Sequence changes in a minibinder for the lysozyme inhibitor LprI N-terminal domain-containing protein

Target, from Pseudomonadota: MESKLWGIWLCALIAGAAPSFASAQTSVDCNAKPTVVDRLVCSDQTLLNLDAKFARAYAAAKAGSGDLKALSTRAQADLKWRQENCRDSDCLEEWYNNITPQYQALAKNSRISTAPARKPAGSDNSLLAGELLRAYLANGIAADAKYRGKPVDIRGVVQEVGRDAGGDPYVALWADDPYRSVKLVFATAQEGMLAQLRRGESIQRRCVGLGMAFQTPILDCRFEGNLPTGNSARPRSEVSGMLAEADRLDTLCRGGAANSQATEVACSERELIMKQIRYVGWCWGHANDLGYQRKWVQCAPGD

Starting binder: MRKEFTPRQERILNDMLQALYRRIIELGGSREEMLREIEETLDRIEEEFRRSGVPDIREIARSLVLEEFFGE

The predicted pose of the binder on its target:
């Protein structure tokens, strides 16, 4: 039972190791320095200051908490992760900067639904960022069937607000731990709203799922949960190459040998380009069309 | 998480690859346009990681892209 020994002193650290200094409470042991983390934090004044800030945030969350066991369990997991995964000052600095705002948000007495009474008939059908990530990690195919291309009312705590490499503004929401997130992408016109957000704030948005890419679920929050239809679709002249490629891939996928890698690649590429075409407002026939009636059309509502 | 990267390096790499993923979905272009966007992103990744000295970063990133988009 080796893991119990590693966790015992961390719990005792929080529970009673420093009764004499409320403002000096720390999550590290600078006397014994038993781990790399303790040695790094205790030898670096910047990290000591960050640890003190974290300790104050935790103490404030504790004072306002209606569920001390849930808070303690969360803190124990966060500290365990830090001890096991950070091996240098940059990792520790990033850890404190990500984790402290979460505890500051808890301290504001907004009991974020982290310790959910299993709500049955929730009037709030929004999805936590952590729940979305867990769904994808458990079964990406099932998660895509449920969320990809569909409206998702997502909520969570802001981890970061920024622009991606393509210049698109985004908000990253914390998902289960300080290094996992769900990325919400916005239009440039929405930058004014995003500029008002701060790390640690809770937000909720209605978006469209884009699937999981490179270990992160991504949502498009520009459309308020709706994909382009009618006059919002791109003109045919702008998509004609995509439509022609989809037709080519369909022929290769349907006409190829069932066991060949070339056929499997064509079928995968067809699935991807069909998603791209829907994203720009084009559909293969309307929902009620018979097979022989189908052609590339601008999507109508309900398609 | 890959062993070759610190958590910070992995986050930066993933952010750049996620931007590529979204650009390809949104661009809706031909296969040639998609391949051009991929190569341009690999160029930027190589530049971003030049000072860190991650060996073979371009080929690592290409492998991730191929796995994500083509199932390899």
């Amino acid at each position: 039972m080796e893991s119990k020994l590693w966790g015992i002193w961390l719990c005792a650290l929080i529970a009673g190791a420093a009764p004499s200094f409320a403002s000096a409470q720390t999550s590290v042991d600078c006397n014994a320095k038993p781990t790399v983390v303790d040695r790094l934090v205790c030898s670096d004044q910047t990290l000591l200051n960050l640890d003190a800030k974290f300790a104050r945030a935790y103490a404030a969350a504790k004072a306002g908490s209606g569920d001390l066991k849930a808070l303690s369990t969360r803190a124990q997991a966060d500290l365990k992760w830090r001890q096991e995964n950070c091996r240098d000052s940059d990792c520790l600095e990033e850890w404190y900067n990500n984790i402290t705002p979460q505890y500051q948000a808890l301290a504001k007495n907004s009991r974020i639904s982290t310790a959910p009474a299993r709500k049955p008939a929730g009037s709030d059908n929004s999805l936590l960022a952590g729940e979305l990530l867990r769904a994808y990690l458990a079964n990406g195919i099932a998660a895509d069937a449920k969320y990809r291309g569909k409206p998702v009312d997502i909520r969570g705590v802001v981890q970061e607000v920024g622009r991606d490499a393509g210049g698109d503004p985004y908000v990253a929401l914390w998902a289960d731990d300080p290094y996992r997130s769900v990325k919400l992408v916005f239009a440039t016109a929405q930058e004014g709203m995003l500029a008002q957000l701060r790390r640690g704030e809770s937000i909720q948005r209605r978006c469209v799922g884009l699937g999981m890419a490179f270990q992160t679920p991504i949502l498009d929050c520009r459309f308020e949960g709706n994909l382009p239809t009618g006059n919002s679709a791109r003109p045919r002249s702008e998509v004609s190459g995509m439509l022609a490629e989809a037709d080519r891939l369909d022929t290769l996928c349907r006409g190829g040998a069932a066991n060949s890698q070339a056929t499997e690649v064509a079928c995968s590429e067809r699935e991807l380009i069909m998603k791209q075409i829907r994203y720009v407002g084009w559909c293969w026939g309307h929902a009620n069309d018979l097979g022989y009636q189908r052609k590339w059309v601008q999507c109508a509502p309900g398609d | 998480m890959r062993k070759e990267f610190t958590p910070r390096q992995e986050r930066i790499l993933n952010d750049m690859l996620q931007a590529l993923y979204r650009r390809i979905i949104e661009l809706g272009g031909s296969r040639e346009e998609m391949l051009r966007e991929i190569e341009e992103t690999l160029d930027r990744i190589e530049e971003e990681f030049r000072r860190s000295g991650v060996p073979d970063i371009r080929e690592i990133a290409r492998s991730l892209v191929l796995e994500e988009f083509f199932g390899e």

All structures and effects of sequence changes described here are computer predictions, not measurements.

The binder's Arg22 (helix 1) and Arg31 (helix 2) form salt bridges with target Asp168 and Glu269, respectively. What does R22E/R31H do?

Result: Predicted binding is reduced, and no reliable pose emerges. Glutamate probably repels Asp168, though losing Arg31 may also matter. The starting binder remains the working design.

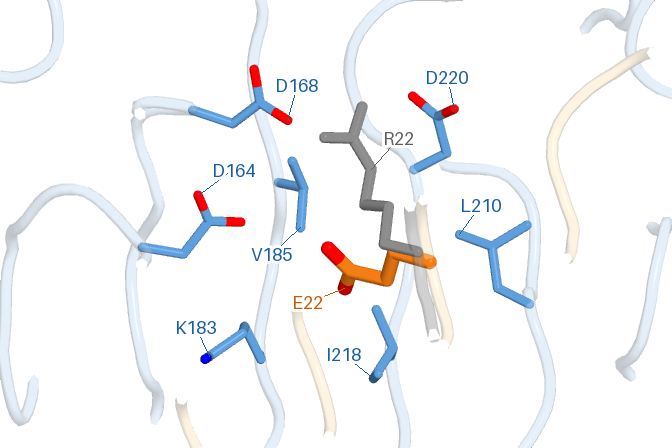
R22E overlaid on the earlier pose near Asp164 and Asp168, with the old side chain gray, the new orange and target residues blue. Throughout, dashed lines are the polar contacts of just the one model drawn; the discussion ignores those that don't recur across predictions.

In helix 1, Ala19 rests against target Asp164 and Ala165, while Glu26 pairs with target Arg222. How does A19T/E26K fare?

Result: The modelled interaction gets weaker and its geometry uncertain, so neither replacement stays. Threonine may crowd a tight spot, or lysine may repel Arg222.

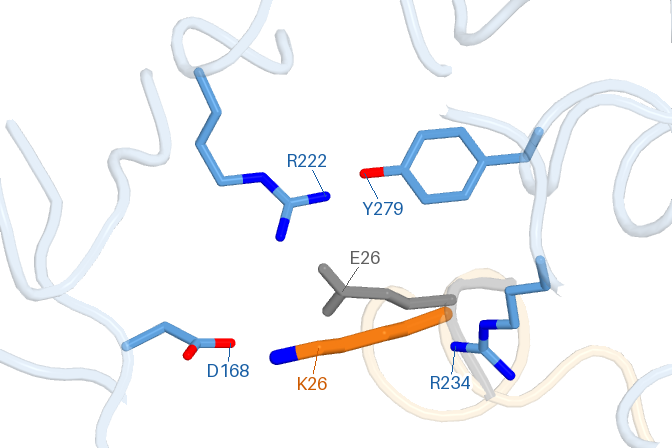
E26K overlaid on the earlier pose near target Asp168 and Arg222.

Along helix 1, Asp15 pairs with target Lys183 but lies near target Glu160, Ile25 touches target Tyr279, and Met16 and Leu27 lack steady contacts. What follows from D15N/M16F/I25L/L27R?

Result: Computed binding goes up, making this the working design. Asn15 hydrogen-bonds to target Tyr170 and Lys183, Phe16 meets target Ala165, Leu25 meets target Lys275, and Arg27 stays free. Relieved charge repulsion and added packing are plausible causes, but no replacement is isolated.

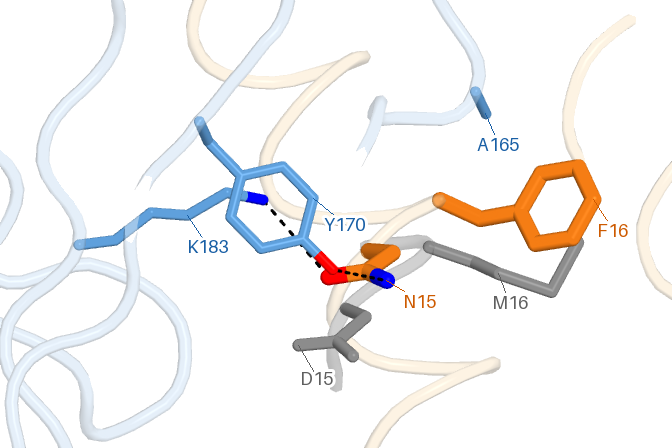
D15N and M16F with target Ala165, Tyr170 and Lys183.

In helix 1, Arg8 grazes target Glu94, Tyr21 hydrogen-bonds to target Arg148 and the Leu210 backbone, and Glu26 pairs with Arg222. Leu64 in helix 3 brushes target Phe214. What about R8Y/Y21H/E26D/L64A?

Result: Predicted affinity decreases sharply, with no dependable pose, and the variant is dropped. The shorter histidine and aspartate may fail to reach their partners.

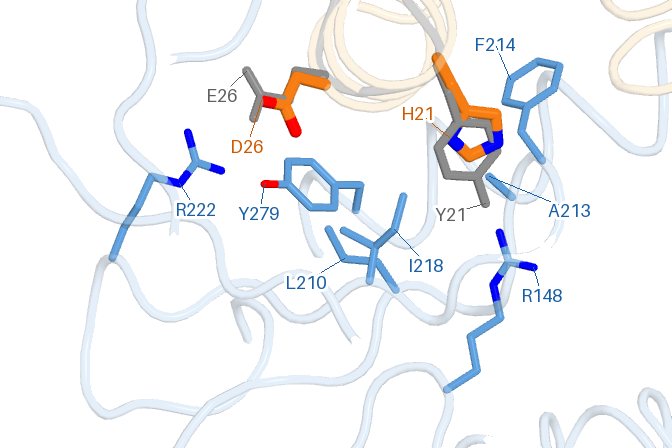
Y21H and E26D overlaid on the earlier pose near target Arg148, Leu210 and Arg222.

The binder's loop residue Arg2 has no steady partner, while Glu26 contacts target Arg222 and Tyr279. What is the effect of R2Y/E26A?

Result: Predicted binding is improved, and both replacements enter the working design. Tyr2 skims target Phe214 and Gln215. Ala26 still touches Tyr279, and its backbone hydrogen-bonds to target Arg234. The Arg222 salt bridge appears dispensable, and a small, helix-favoring residue may fit better.

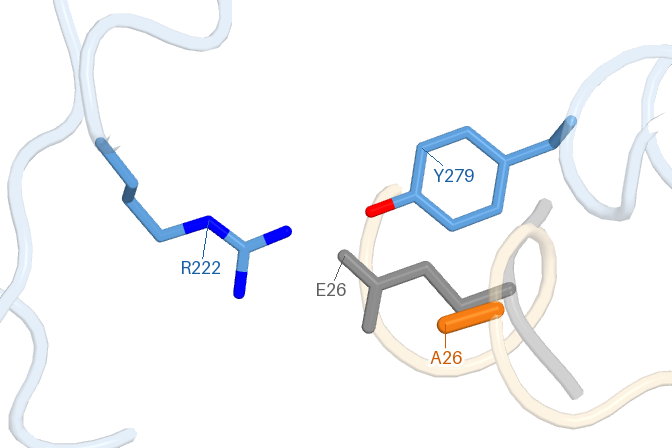
E26A with target Arg222 and Tyr279.

Glu10 in helix 1 lightly touches target Gln215, and Ala26 lies against target Tyr279. How does E10N/A26F compare?

Result: Computed binding goes down, so the working design stands. Asn10 grazes target Tyr179, Phe26 finds no steady partner, and the binder's Asn15 loses a backbone hydrogen bond to target Ala165. The ring may disturb how the helix sits, or asparagine may destabilize it.

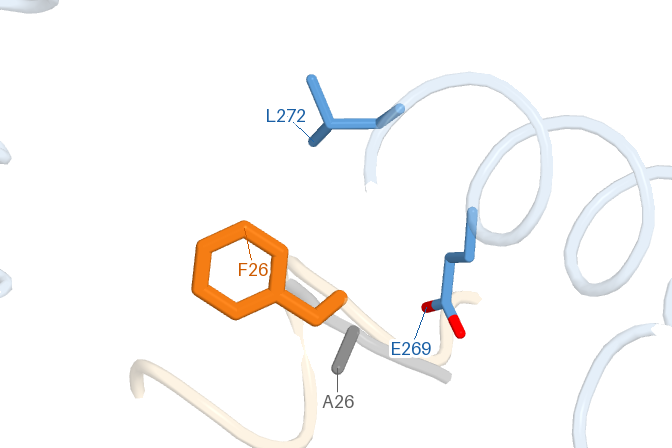
A26F near target Glu269 and Leu272, with the old binder overlaid on the new pose.

In helix 1, Arg11 pairs with target Glu94 and Glu160, and Gln18 hydrogen-bonds to target Lys183 and Thr216. What happens with R11K/Q18L?

Result: The modelled interaction gets much weaker, its pose is unresolved, and the variant is discarded. Leucine cannot make those side-chain hydrogen bonds, and lysine may bridge the acids less well.

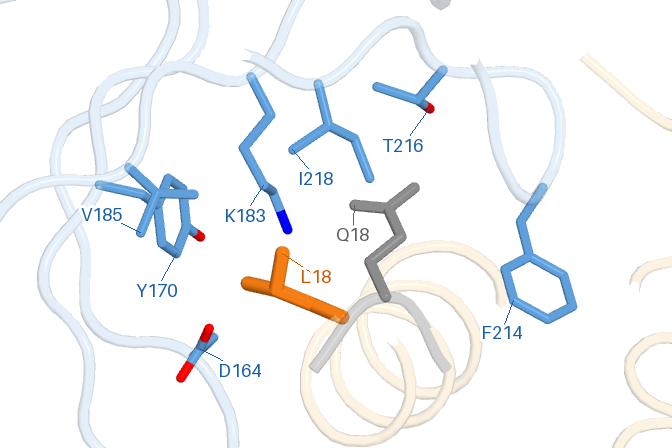
Q18L overlaid on the earlier pose near target Lys183 and Thr216.

Binder Tyr21 lies against target Ala213 and Ile218, Arg27 grazes target Arg234, Arg44 (helix 2) hydrogen-bonds to the target's Ala165 backbone, and Phe69 (helix 3) touches target Phe214. What does Y21I/R27N/R44Y/F69I do?

Result: Predicted binding is greatly reduced, with no trustworthy pose, and nothing is kept. Losing Tyr21 is a plausible cause, since both variants that replace it fare badly, though each includes other changes.

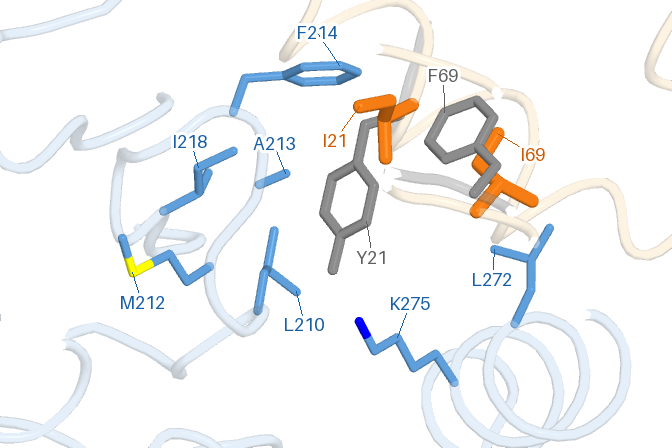
Y21I and F69I overlaid on the earlier pose near target Ala213, Phe214 and Ile218.

The binder's loop residue Arg51 lacks a steady partner. Glu68 in helix 3 lies against target Ala213 and Phe214, hydrogen-bonding to the latter's backbone. What comes of R51D/E68Q?

Result: Predicted binding is essentially unchanged, and the variant is not adopted. Asp51 stays free and Gln68 preserves glutamate's contacts, suggesting that position 68 needs no charge.

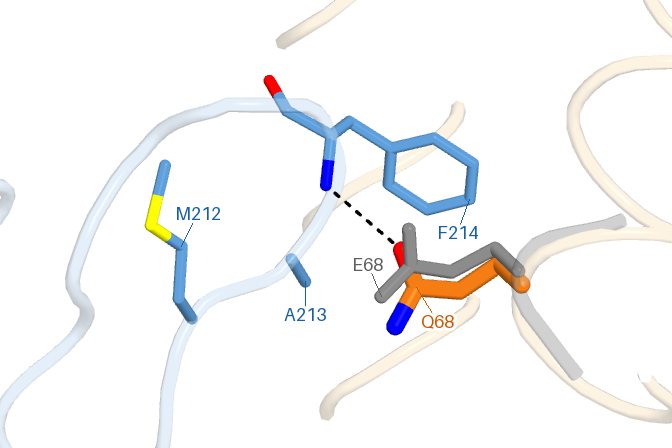
E68Q with target Ala213 and Phe214, the old binder overlaid on the new pose.

In helix 1, Pro7 touches target Glu94 and Tyr179, while Gln18 bonds to Lys183 and Thr216 beside target Phe214 and Ile218. How does P7F/Q18H fare?

Result: Predicted affinity increases, and this becomes the working design. Phe7 additionally reaches target Pro178. His18 keeps glutamine's hydrogen bonds and also packs against Lys183. Either ring, or both, may fill the interface better.

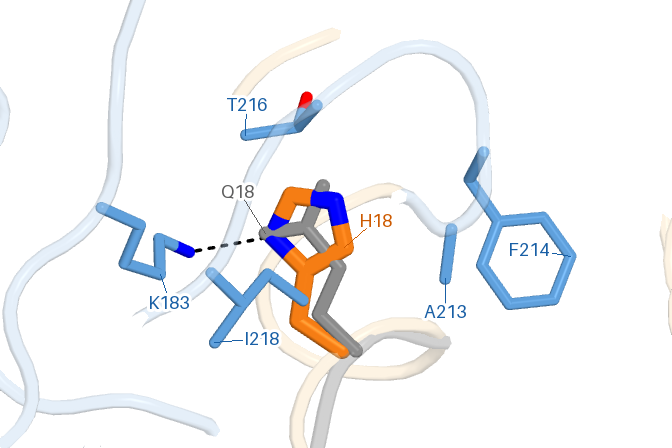
Q18H with target Lys183, Phe214 and Thr216, the old binder overlaid on the new pose.

Binder Phe7 covers target Glu94, Pro178 and Tyr179, and Arg22 pairs with target Asp164 and Asp168. What follows from F7K/R22Y?

Result: Computed binding goes down steeply, so the pair is rejected. Lys7 retains only Tyr179. Tyr22 hydrogen-bonds to target Arg222 but cannot form salt bridges. Lost packing and lost charge pairing may both contribute.

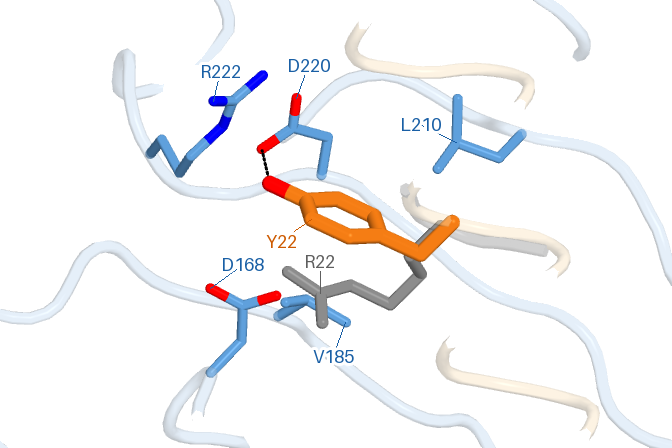
R22Y with target Asp168, Val185 and Arg222, the old binder overlaid on the new pose.

Binder Arg44 bonds to the target's Ala165 backbone, and Phe69 now only brushes target Phe214. What about R44L/F69L?

Result: The modelled interaction stays about level, and the working design is retained. Leu44 loses the bond, while binder Leu25 and Phe70 gain contacts with target Tyr279 and Leu272, respectively. The bond seems expendable, or these gains offset it.

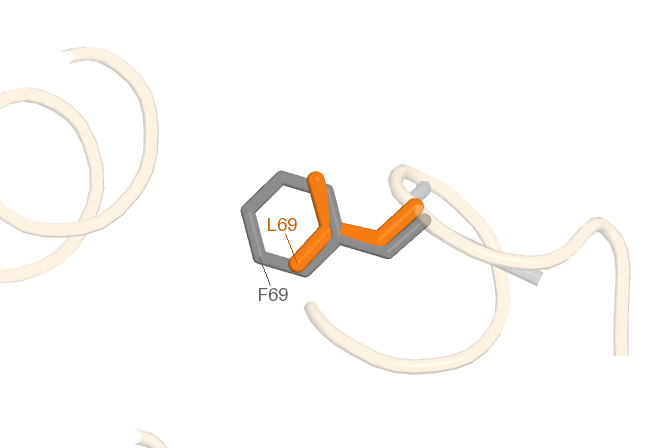
F69L, with the old binder overlaid on the new pose and no target residue close enough to draw.

Glu33 and Glu37 in helix 2 make no steady target contacts. What is the effect of E33Q/E37I?

Result: The pair is predicted to weaken binding greatly and is dropped. No reliable pose emerges, and the contacts do not explain the loss.

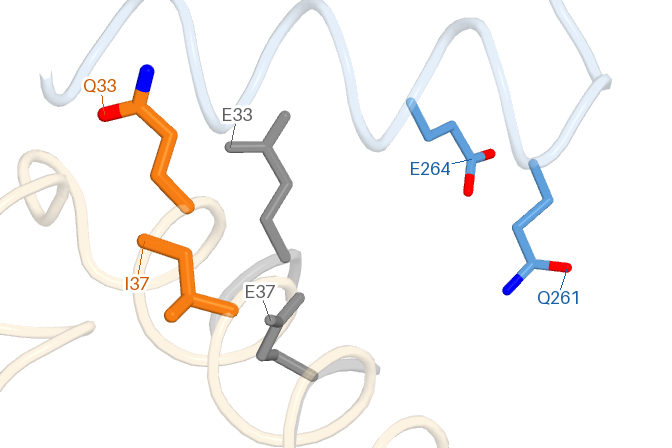
E33Q and E37I with target Gln261 and Glu264.

Along helix 1, Phe7 covers the target's Pro178 patch, Arg11 pairs with target Glu160, Leu25 now touches target Leu210, and Ala26 is free. How does F7W/R11W/L25I/A26Y compare?

Result: Predicted affinity decreases markedly, and none is kept. Trp7 misses Pro178 and Trp11 merely grazes Glu160 and Tyr170. Ile25 and Tyr26 touch Leu210, with Tyr26 also bonding to target Asp220. These contacts apparently cannot offset the lost salt bridge or the added bulk.

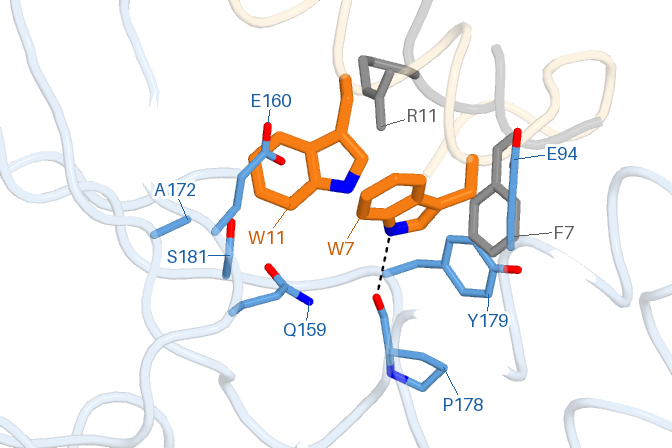
F7W and R11W with target Glu94, Glu160, Pro178 and Tyr179.

Binder Phe16 rests on target Ala165, and His18 both bonds to and packs against target Lys183. What happens when F16M/H18Q restores the starting residues?

Result: The modelled interaction gets far weaker, so both rings stay. Met16 has no steady contact, Gln18 keeps the hydrogen bonds without the Lys183 packing, and binder Arg11 loses its salt bridge. One or both rings probably help seat helix 1.

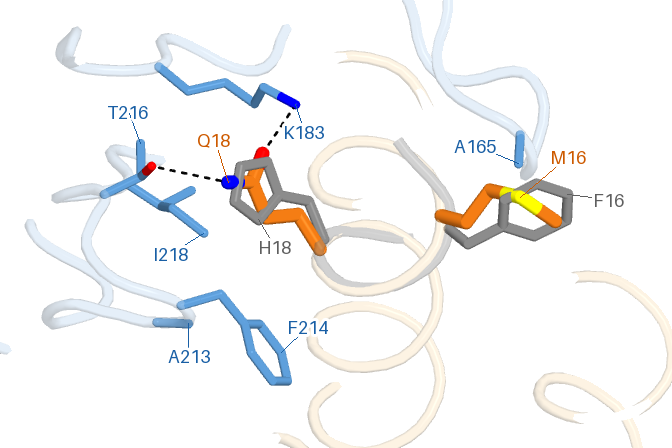
H18Q and F16M with target Ala165, Lys183 and Thr216, the old binder overlaid on the new pose.

Binder Phe16 and Arg44 contact target Ala165, Glu68 bonds to the target's Phe214 backbone, and Phe69 brushes that residue. What does F16D/R44L/E68L/F69L do?

Result: Computed binding goes down heavily, leaving no credible pose, and the variant is discarded. R44L/F69L alone made little difference, which points to Asp16, a charge near acidic target loops and strands, or Leu68, which lacks a hydrogen-bonding side chain.

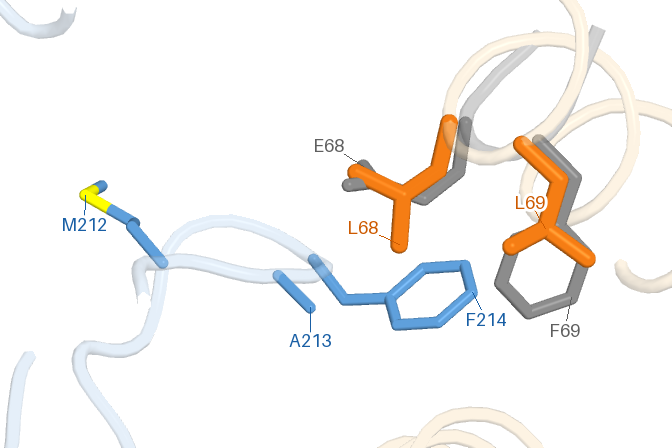
E68L and F69L overlaid on the earlier pose near target Ala213 and Phe214.

Binder Arg44 and Glu68 hydrogen-bond to the target backbone at Ala165 and Phe214, respectively. How does R44V/E68M fare?

Result: Predicted binding is reduced, and the working design stands. Both bonds disappear, although Met68 still packs against Ala213 and Phe214. Since Leu44 and Gln68 were tolerated, the lost bond at 68 is the likelier cause, though valine may also unsettle helix 2.

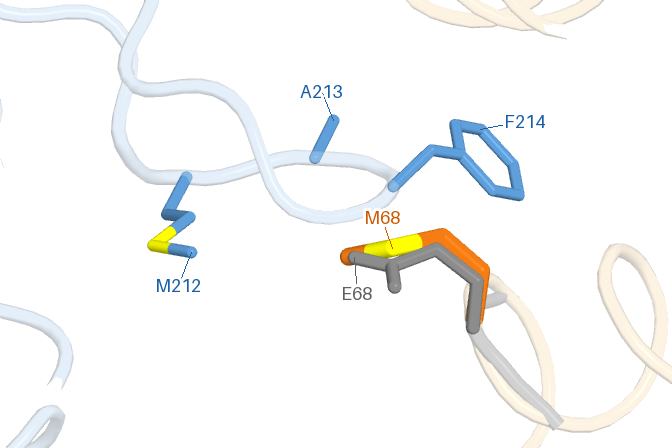
E68M with target Ala213 and Phe214, the old binder overlaid on the new pose.

The best design combines R2Y/P7F/D15N/M16F/Q18H/I25L/E26A/L27R. It has a confidently modelled interface and far stronger predicted binding than the start.

Final binder: MYKEFTFRQERILNNFLHALYRRILARGGSREEMLREIEETLDRIEEEFRRSGVPDIREIARSLVLEEFFGE

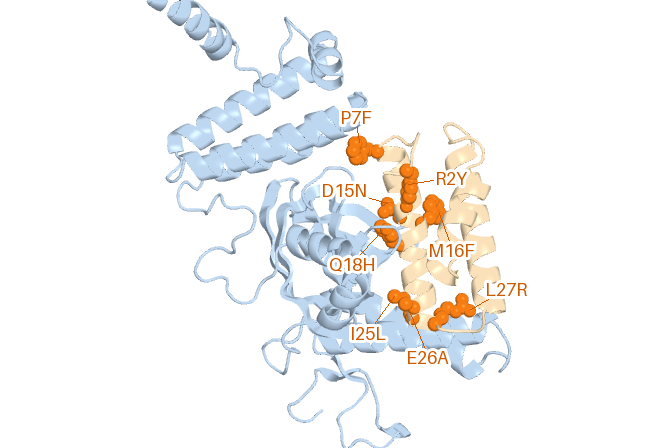
The final complex, with the target pale blue, the binder pale orange and side chains that differ from the start as orange spheres.

The predictions favor an interface carried by helix 1, although no replacement was tested alone. They prefer arginines at binder position 11, facing target Glu160, and at 22, facing target Asp164 and Asp168. A neutral hydrogen-bonding residue at 15 suits target Tyr170 and Lys183, and histidine at 18 combines packing with bonds to Lys183 and Thr216. Phenylalanines at 7 and 16 cover target Pro178 and Ala165, while Tyr21 lies on target Ala213 and Ile218. Helix 3 contributes packing around target Phe214 and favors glutamate or glutamine at 68.

The predictions disfavor losing either arginine or those rings, placing purely nonpolar side chains at 18 or 68, and enlarging the alanines at 19 or 26. They also advise keeping Glu33 and Glu37, despite their lack of steady target contacts.